The starting design was a 74-residue helical minibinder that lay with its third and fourth helices against a DUF4296 domain-containing protein from Ignavibacteriota. All complexes described here were modelled, and the binding outcomes are predictions drawn from those models, not measurements.

Target sequence: MKPARKISLVFILLFIFNFCSDKYEVEKNRLAHTYVDLLVVEDLYKDTDSLLNKRAKVFEKYSLTEELYDSAYKRMTFNIEEWDNFFELANTYLDSLKAIEKESEQKKR

Starting binder sequence: MSLVEELREKYGVSPEAIEYLLKEAIRNEMSPREVARLIIELVRGASEEVREVAREALAAYAKLEIRRMRRRRR

A model of the two together, with the target as the first chain:
Amino acid sequence: MKPARKISLVFILLFIFNFCSDKYEVEKNRLAHTYVDLLVVEDLYKDTDSLLNKRAKVFEKYSLTEELYDSAYKRMTFNIEEWDNFFELANTYLDSLKAIEKESEQKKR
Amino acid sequence: MSLVEELREKYGVSPEAIEYLLKEAIRNEMSPREVARLIIELVRGASEEVREVAREALAAYAKLEIRRMRRRRR
């Protein structure tokens, strides 16, 4: 015998959980690009004020806040398969940046 | 036997194994893509603390590649 009240409670809990998840989800590709761009900025800018300003520009570029980025990145690393996929995306983007820079150097001849 | 299997056998899934792998990767100038796959395989099933060390190692290695790319100016 299946009481209707138990079914309703399970449905309500699933509904609430889905709303919370959707609100904080960040595209993995967007995360990977943000990650690489932050590494580049951290290598380019050594003084605190320039670094903070350029980091803010990266977050703005990808429509993220630092808090949302940090949370999404940390959650993603709980799952090894998603973590591996994230680095495939990040390294693909890094490879494309290297290719663009190499091509630019040849054209400047 | 793969390098990851050797490290897991010798050091276990530990920060020491990650450090050894990173040093070997730097010495052999491995691509960030290959290093990421090896470190992620090495720490499969690891604690959060060990995975945090792995995240830091991968970030450090990617920064090294970015520096190599930028240091070609003379």
């Amino acid at each position: 015998m299946k009481p209707a009240r138990k079914i309703s409670l399970v449905f309500i809990l699933l509904f609430i959980f889905n709303f919370c998840s959707d609100k904080y989800e960040v595209e993995k590709n967007r995360l990977a690009h943000t990650y690489v761009d932050l590494l580049v900025v951290e290598d380019l800018y050594k003084d605190t004020d320039s670094l903070l300003n350029k980091r803010a520009k990266v977050f703005e570029k990808y429509s993220l806040t630092e808090e949302l980025y940090d949370s999404a990145y940390k959650r993603m690393t709980f799952n090894i398969e998603e973590w591996d996929n994230f680095f495939e995306l990040a390294n693909t983007y890094l490879d494309s940046l290297k290719a663009i820079e190499k091509e630019s150097e040849q054209k400047k001849r | 036997m793969s390098l990851v299997e050797e490290l897991r056998e010798k050091y276990g899934v530990s920060p020491e194994a990650i450090e050894y792998l990173l040093k070997e990767a730097i010495r052999n100038e491995m691509s960030p893509r290959e290093v990421a796959r090896l470190i992620i395989e090495l720490v499969r099933g690891a604690s959060e603390e060990v995975r945090e060390v792995a995240r830091e190692a991968l970030a450090a290695y990617a920064k090294l590649e970015i520096r190599r790319m930028r240091r070609r100016r003379r």

The binder's third helix set Ala36, Ile40 and Val43 against the target's Trp83 and Phe87, while its Arg33 paired with the target's Glu88 and Asp95. The fourth helix ran from the target's Trp83 toward Leu39, Asp43, Leu44 and Lys98. Each step made replacements in the baseline, the best binder up to that point.

The first step put proline in place of Glu48. Versus the starting design, this variant was predicted to be the stronger binder. The glutamate had only grazed the target's Lys74 and Phe78, and the proline made no lasting contact, but the binder's Arg51 gained a hydrogen bond to the backbone of the target's Thr77. Proline may have suited this spot, near the start of the fourth helix, by steadying the backbone. The variant became the baseline.

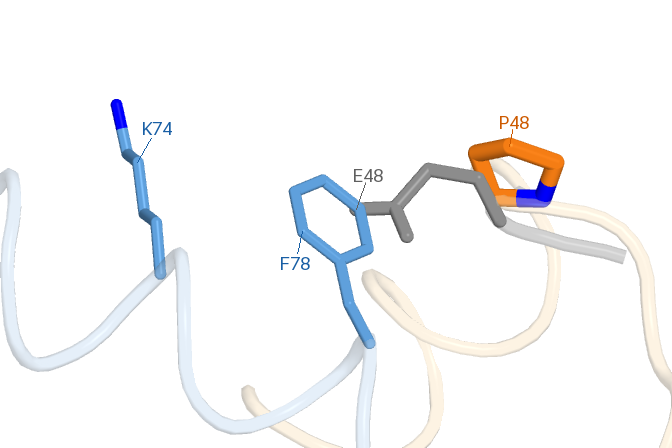
Proline in place of Glu48 near the target's Lys74 and Phe78, with the old side chain gray, the new one orange and target residues blue. Throughout, dashed lines are the polar contacts of just the one model drawn; the text counts only contacts that most of the models share.

Tyrosine in place of Arg33 came with serine in place of Arg51. In the predictions, the pair looked like a large step backward, and no reliable pose emerged. Arg33 had formed salt bridges with the target's Glu88 and Asp95, while Arg51 had bonded to its Thr77 and rested on Trp83. Both positions lost their positive charge, but their shares of the damage could not be separated.

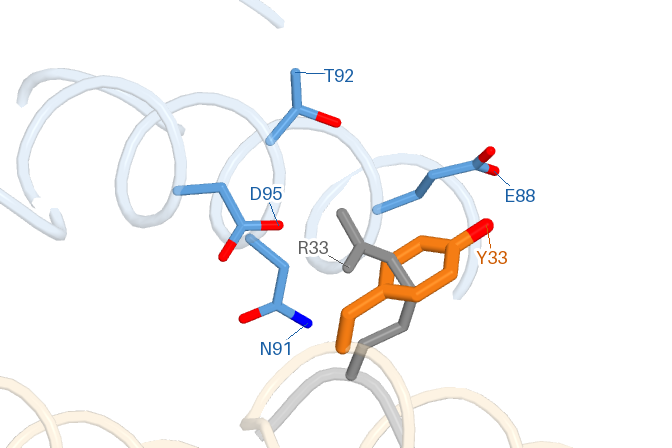
Tyrosine in place of Arg33, with the target's Glu88, Asn91, Thr92 and Asp95.

Next came isoleucine in place of Leu58 and leucine in place of Arg70. Predicted affinity was higher than the baseline's. Ile58 lay on the target's Phe87 as the leucine had. Arg70 had leaned on the target's Leu44, and Leu70 covered both that residue and Asp43, while the binder's Met69 and Arg73 reached the target's Leu97 and Glu101. Better nonpolar packing was a plausible cause, though neither replacement was tested alone. Both were carried forward.

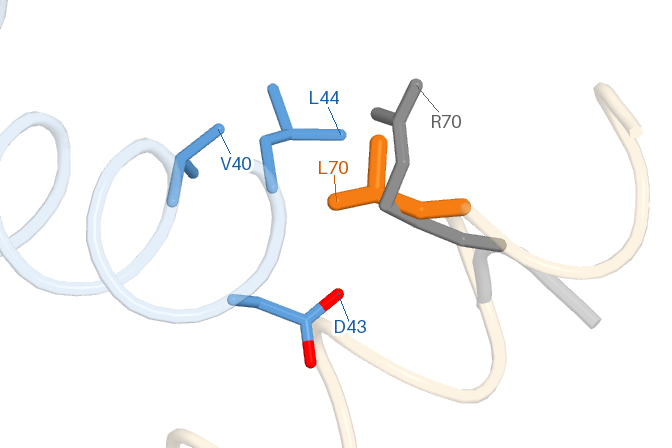
Leucine in place of Arg70, with the target's Val40, Asp43 and Leu44.

With lysine in place of Arg44 and isoleucine in place of Leu70, the variant was expected to be a much weaker binder than the baseline. Arg44, in a loop, had merely brushed the target's Ile80, and the lysine found no stable partner. Ile70 met the target's Leu94 instead of Asp43 and Leu44, and the binder's Ala36 and Ile40 came off the target's Phe87 and Trp83. Isoleucine's branching close to the backbone may have fitted poorly, though the lysine could also have contributed.

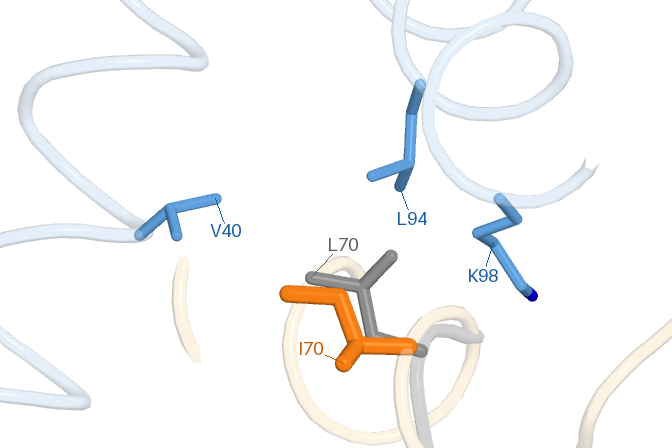
Isoleucine in place of Leu70, with the target's Val40, Leu94 and Lys98 and the old binder laid onto the new pose.

Lysine in place of Arg33, on its own, looked like a setback for predicted binding. It kept the salt bridge to the target's Glu88 and the contact with Asn91, but no longer paired with Asp95. Arginine's broad guanidinium group could apparently span both acids where lysine's single amine could not. The baseline stood.

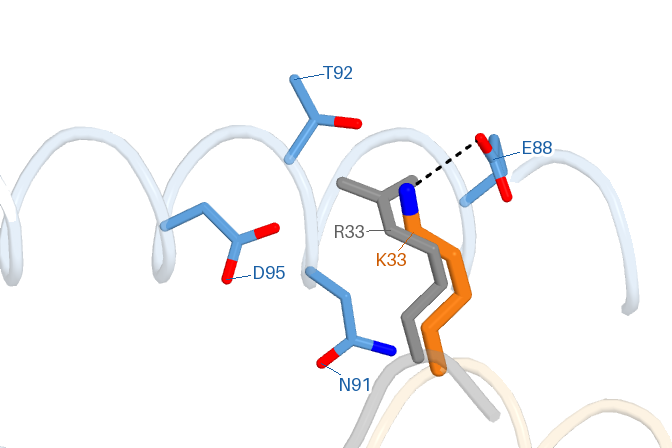
Lysine in place of Arg33, with the target's Glu88, Asn91, Thr92 and Asp95.

The following step combined tyrosine in place of Arg37 with glutamine in place of Glu65. Computed affinity seemed far lower than the baseline's, and the binder could not be placed with confidence. Arg37 had paired with the target's Glu88, and Glu65 with its Lys98. Neutral side chains could preserve neither salt bridge, and either loss might have been responsible.

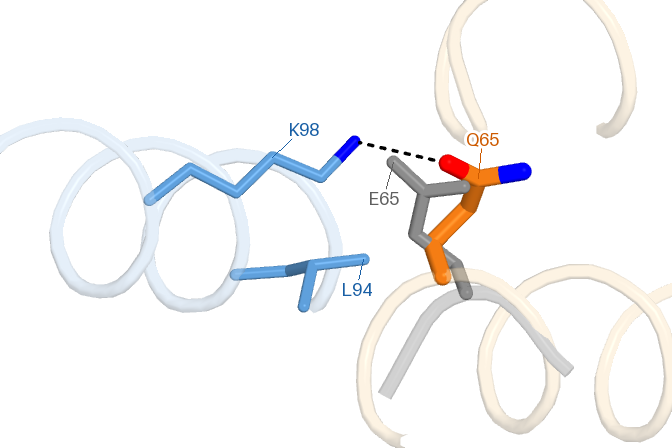
Glutamine in place of Glu65, with the target's Leu94 and Lys98.

Arginine in place of Met69 was predicted to make a much weaker binder than the baseline. The methionine had nestled against the target's Leu97, Lys98 and Glu101. The arginine instead engaged its Asn91, Leu94 and Asp95, and the whole pose shifted, taking the binder's Arg33 away from Asn91 and Asp95. The new charge seemed to compete for partners that were already served, so its salt bridge to Asp95 came at a heavy cost.

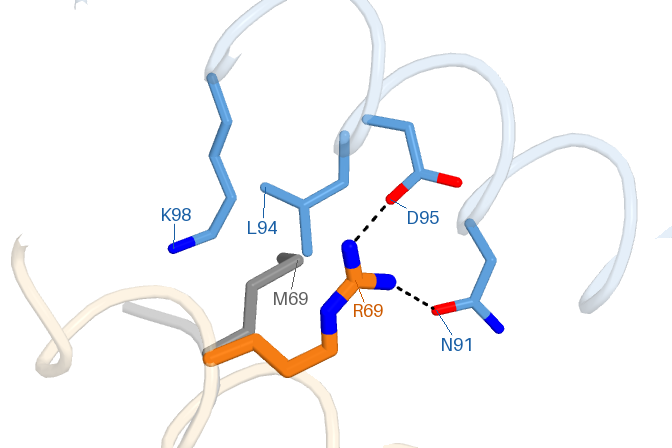
Arginine in place of Met69, with the target's Asn91, Leu94, Asp95 and Lys98 and the old binder laid onto the new pose.

Isoleucine in place of Glu65 looked like a major loss in the model, which gave no dependable pose. The glutamate had both lain along the target's Lys98 and neutralized its charge. A hydrocarbon side chain could offer only packing, which suggested that the charge pairing mattered.

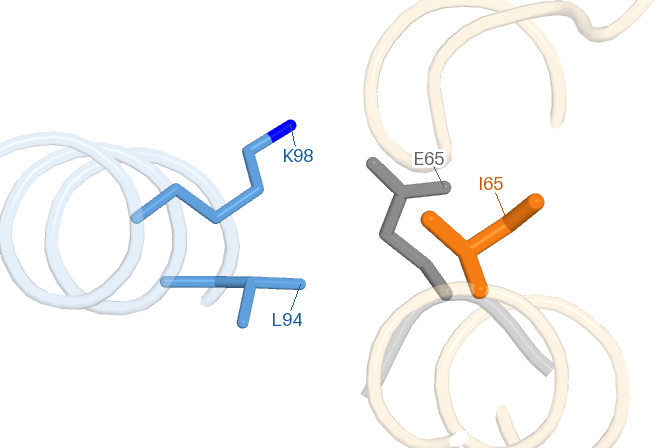
Isoleucine in place of Glu65, with the target's Leu94 and Lys98 and the variant laid onto the earlier design's pose.

Phenylalanine in place of Val43, together with leucine in place of Ala62, lowered the predicted affinity. The valine had sat against the target's Trp83, which the larger ring hardly reached. Ala62 had only skimmed the target's Tyr35 and Leu39, whereas the leucine pressed on Tyr35 and Phe87. The added bulk thus loosened one contact while building others, and neither replacement could be blamed alone. The pair was dropped.

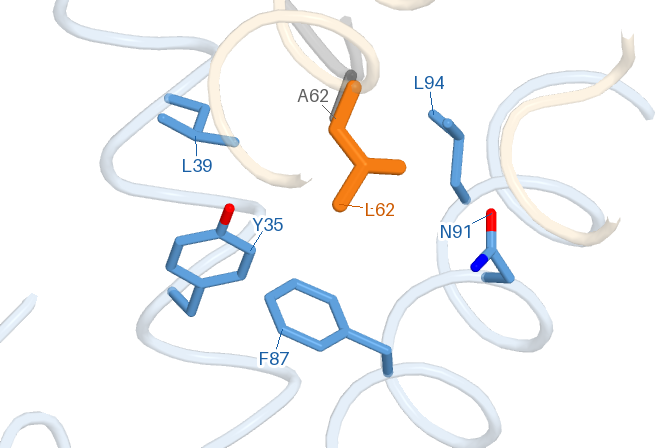
Leucine in place of Ala62, with the target's Tyr35, Leu39, Phe87, Asn91 and Leu94.

With leucine in place of Ala54, the binder was modelled as far weaker than the baseline, and its position became uncertain. The alanine's methyl group had sat directly against the target's Trp83. There was presumably no room for a larger side chain between the helix and that ring, however well leucine matched its nonpolar character.

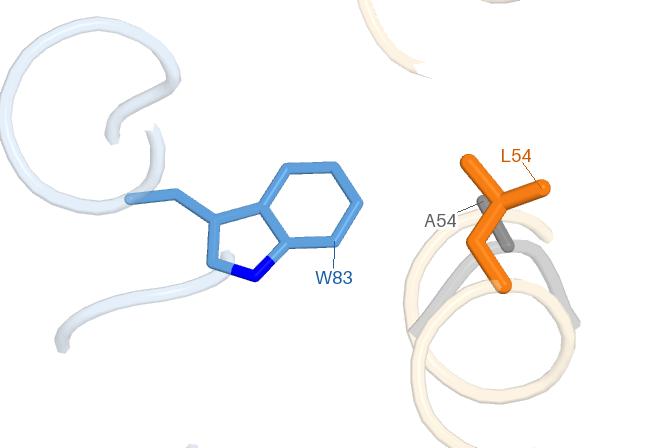
Leucine in place of Ala54, with the target's Trp83.

Leucine in place of Ile40 looked like a step backward in predicted binding. The isoleucine had touched the target's Ile80, Trp83, Asp84 and Phe87, and the leucine retained only Trp83 and Asp84. Since these side chains are isomers, the difference pointed to shape, with isoleucine filling this patch more fully.

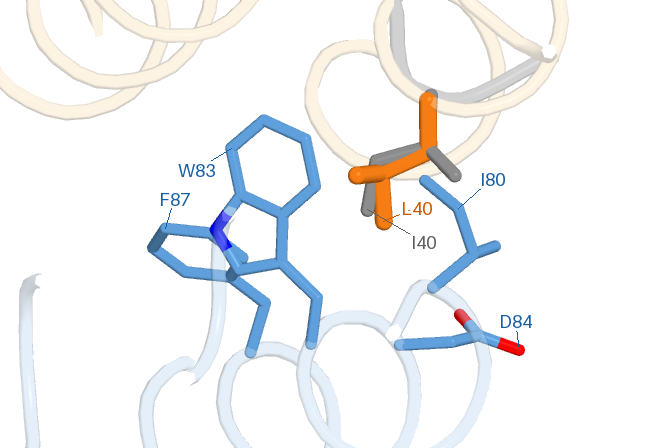
Leucine in place of Ile40, with the target's Ile80, Trp83, Asp84 and Phe87.

Alanine in place of Arg72 raised the computed affinity above the baseline's. Both side chains scarcely met the target's Glu105, so local contacts did not explain the gain. Farther away, the binder's Arg44 formed a salt bridge with the target's Asp84, Arg51 settled on its Ile80 and Arg55 bonded to its Thr77, although the binder's Ile40 and Val43 lost some packing. This variant became the baseline.

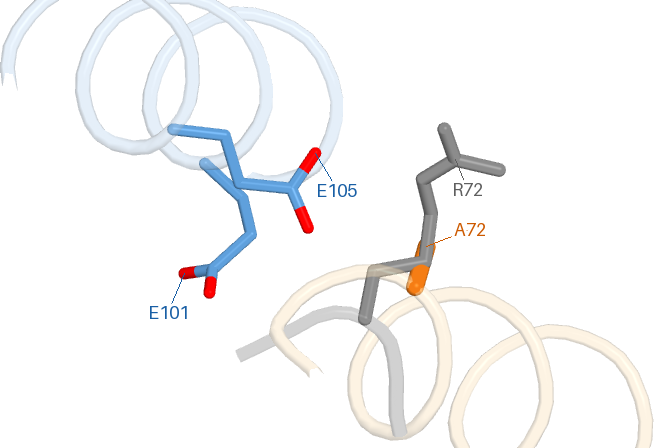
Alanine in place of Arg72, with the target's Glu101 and Glu105.

Lysine in place of Arg33 was then tried on this new baseline, and was expected to give a much weaker binder. The lysine again held the target's Glu88 and Asn91 but missed Asp95, and it also lacked the arginine's hydrogen bond to Thr92. The recently gained contacts of the binder's Arg44, Arg51 and Arg55 disappeared too. In both backgrounds, positive charge alone appeared insufficient here.

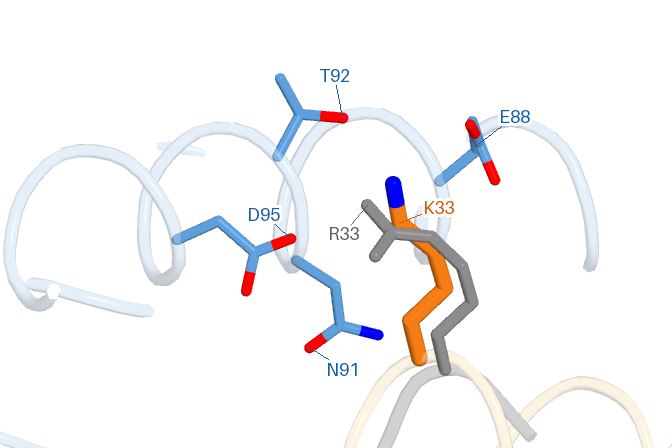
Lysine in place of Arg33 in the Ala72 background, with the target's Glu88, Asn91, Thr92 and Asp95.

Threonine in place of Ala59 looked like a large setback in the predictions. The alanine had simply rested on the target's Tyr35. The threonine added hydrogen bonds to the target's Tyr35 and Tyr73 and touched its Leu39, yet the binder's Arg44 lost the target's Asp84 and Pro48 left its Phe78. Even this modest enlargement may have disturbed how the helix was seated.

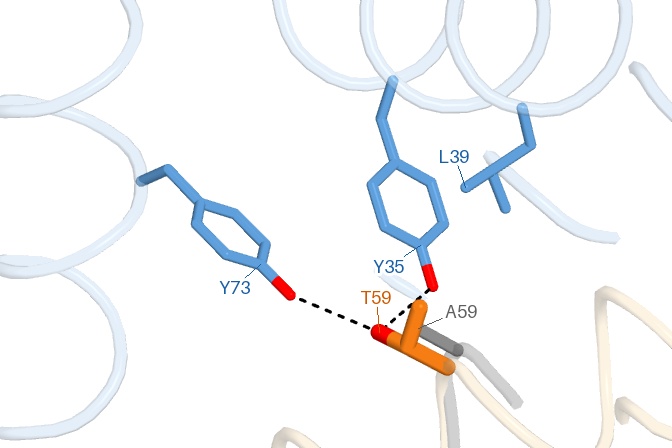
Threonine in place of Ala59, with the target's Tyr35, Leu39 and Tyr73.

Alanine in place of Pro32 was paired with glutamate in place of Arg51, and modelled affinity fell below the baseline's. Position 32 stayed at the fringe of the target's Asn91 and Leu94. Glu51 still touched the target's Trp83 but gave up the arginine's packing on Thr77 and Ile80 and its bond to the Thr77 backbone. The visible losses were mainly at position 51, although this step did not isolate it.

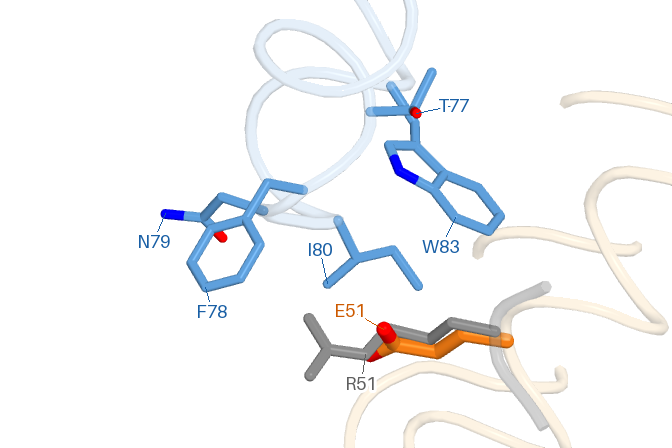
Glutamate in place of Arg51, with the target's Thr77, Phe78, Asn79, Ile80 and Trp83.

With aspartate in place of Glu65, the variant was predicted to be a weaker binder than the baseline. The salt bridge to the target's Lys98 survived, but the shorter side chain no longer lay along the lysine. The loss was milder than with isoleucine in the earlier background, consistent with a position that needed negative charge and also benefited from glutamate's length.

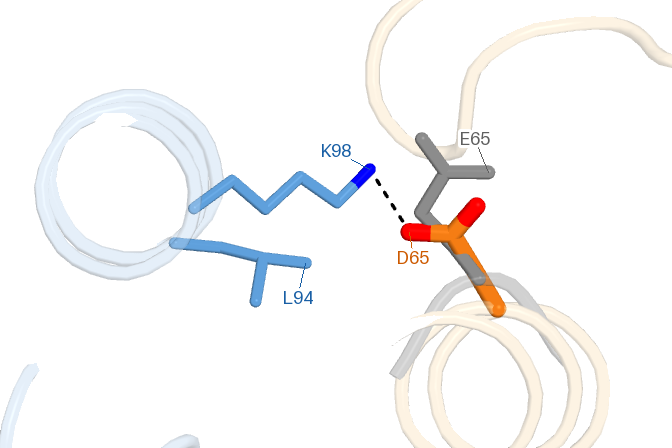
Aspartate in place of Glu65, with the target's Leu94 and Lys98.

Tyrosine in place of Ala59 looked like a steep decline in predicted binding. The ring kept contact with the target's Tyr35, reached its Leu39 and hydrogen-bonded to its Glu42. Meanwhile the binder's Arg33 lost its bond to the target's Thr92, and Arg44 its salt bridge to Asp84. As with threonine, a larger residue seemed to buy local contacts at the expense of the overall fit.

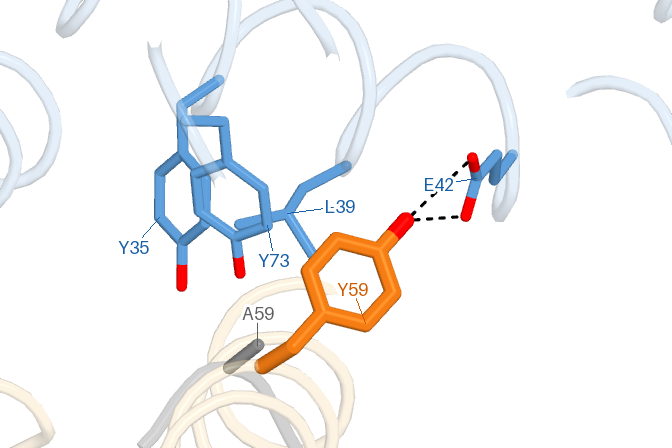
Tyrosine in place of Ala59, with the target's Tyr35, Leu39, Glu42 and Tyr73.

Glutamate in place of Arg51, this time alone, gave a far lower predicted affinity than the baseline's and no trustworthy pose. Glutamate could not donate the arginine's hydrogen bond to the target's Thr77 backbone, and it had less length to lay across Ile80 and Trp83, which likely accounted for the loss. The contacts did not explain why it had fared less badly alongside Ala32.

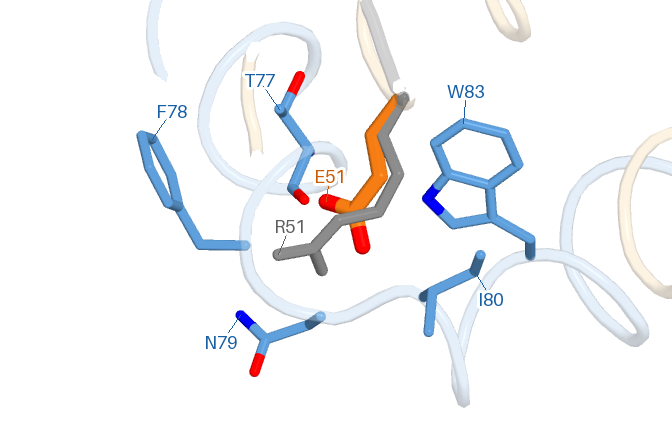
Glutamate alone in place of Arg51, with the target's Thr77, Phe78, Asn79, Ile80 and Trp83 and the variant laid onto the earlier design's pose.

The best design overall carried Pro48, Ile58, Leu70 and Ala72. It was predicted to bind far better than the starting design, and its interface was modelled with confidence.

Final binder sequence: MSLVEELREKYGVSPEAIEYLLKEAIRNEMSPREVARLIIELVRGASPEVREVAREAIAAYAKLEIRRMLRARR

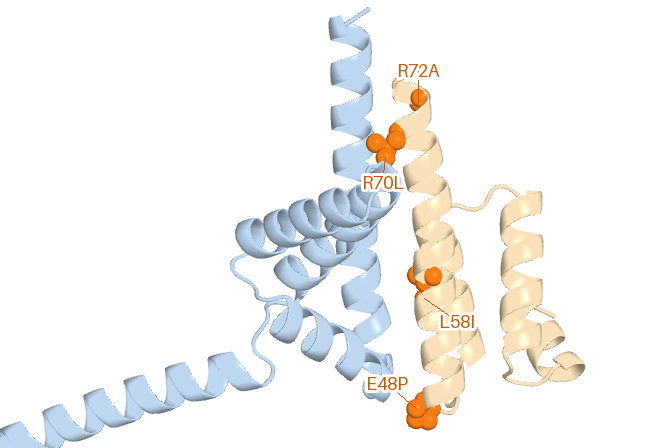
The whole final complex, with the target pale blue, the binder pale orange and the side chains that differ from the start as orange spheres.

For this target, the predictions favored closely fitted nonpolar packing. The target's Trp83 and Phe87 were covered by the binder's Ala36, Ile40, Ala54 and Ile58, and its Tyr35 by Ala59. Toward the end of the fourth helix, the binder's Ile66, Met69 and Leu70 lay on the target's Leu39, Leu97 and Leu44, respectively. Proline at binder position 48 and alanine at 72 were favored too, apparently for indirect reasons.

Around that packing, the predictions favored long charged side chains: arginine at binder position 33 for the target's Glu88 and Asp95, arginine at 51 for its Thr77 backbone and Trp83, and glutamate at 65 for its Lys98. They argued against enlarging the alanines at 54 and 59, putting arginine at 69, reversing the charge at 51 or removing it at 65. Even conservative replacements at 33, 40 and 65 lowered predicted affinity, and new hydrogen bonds or salt bridges did not pay when established contacts were lost elsewhere.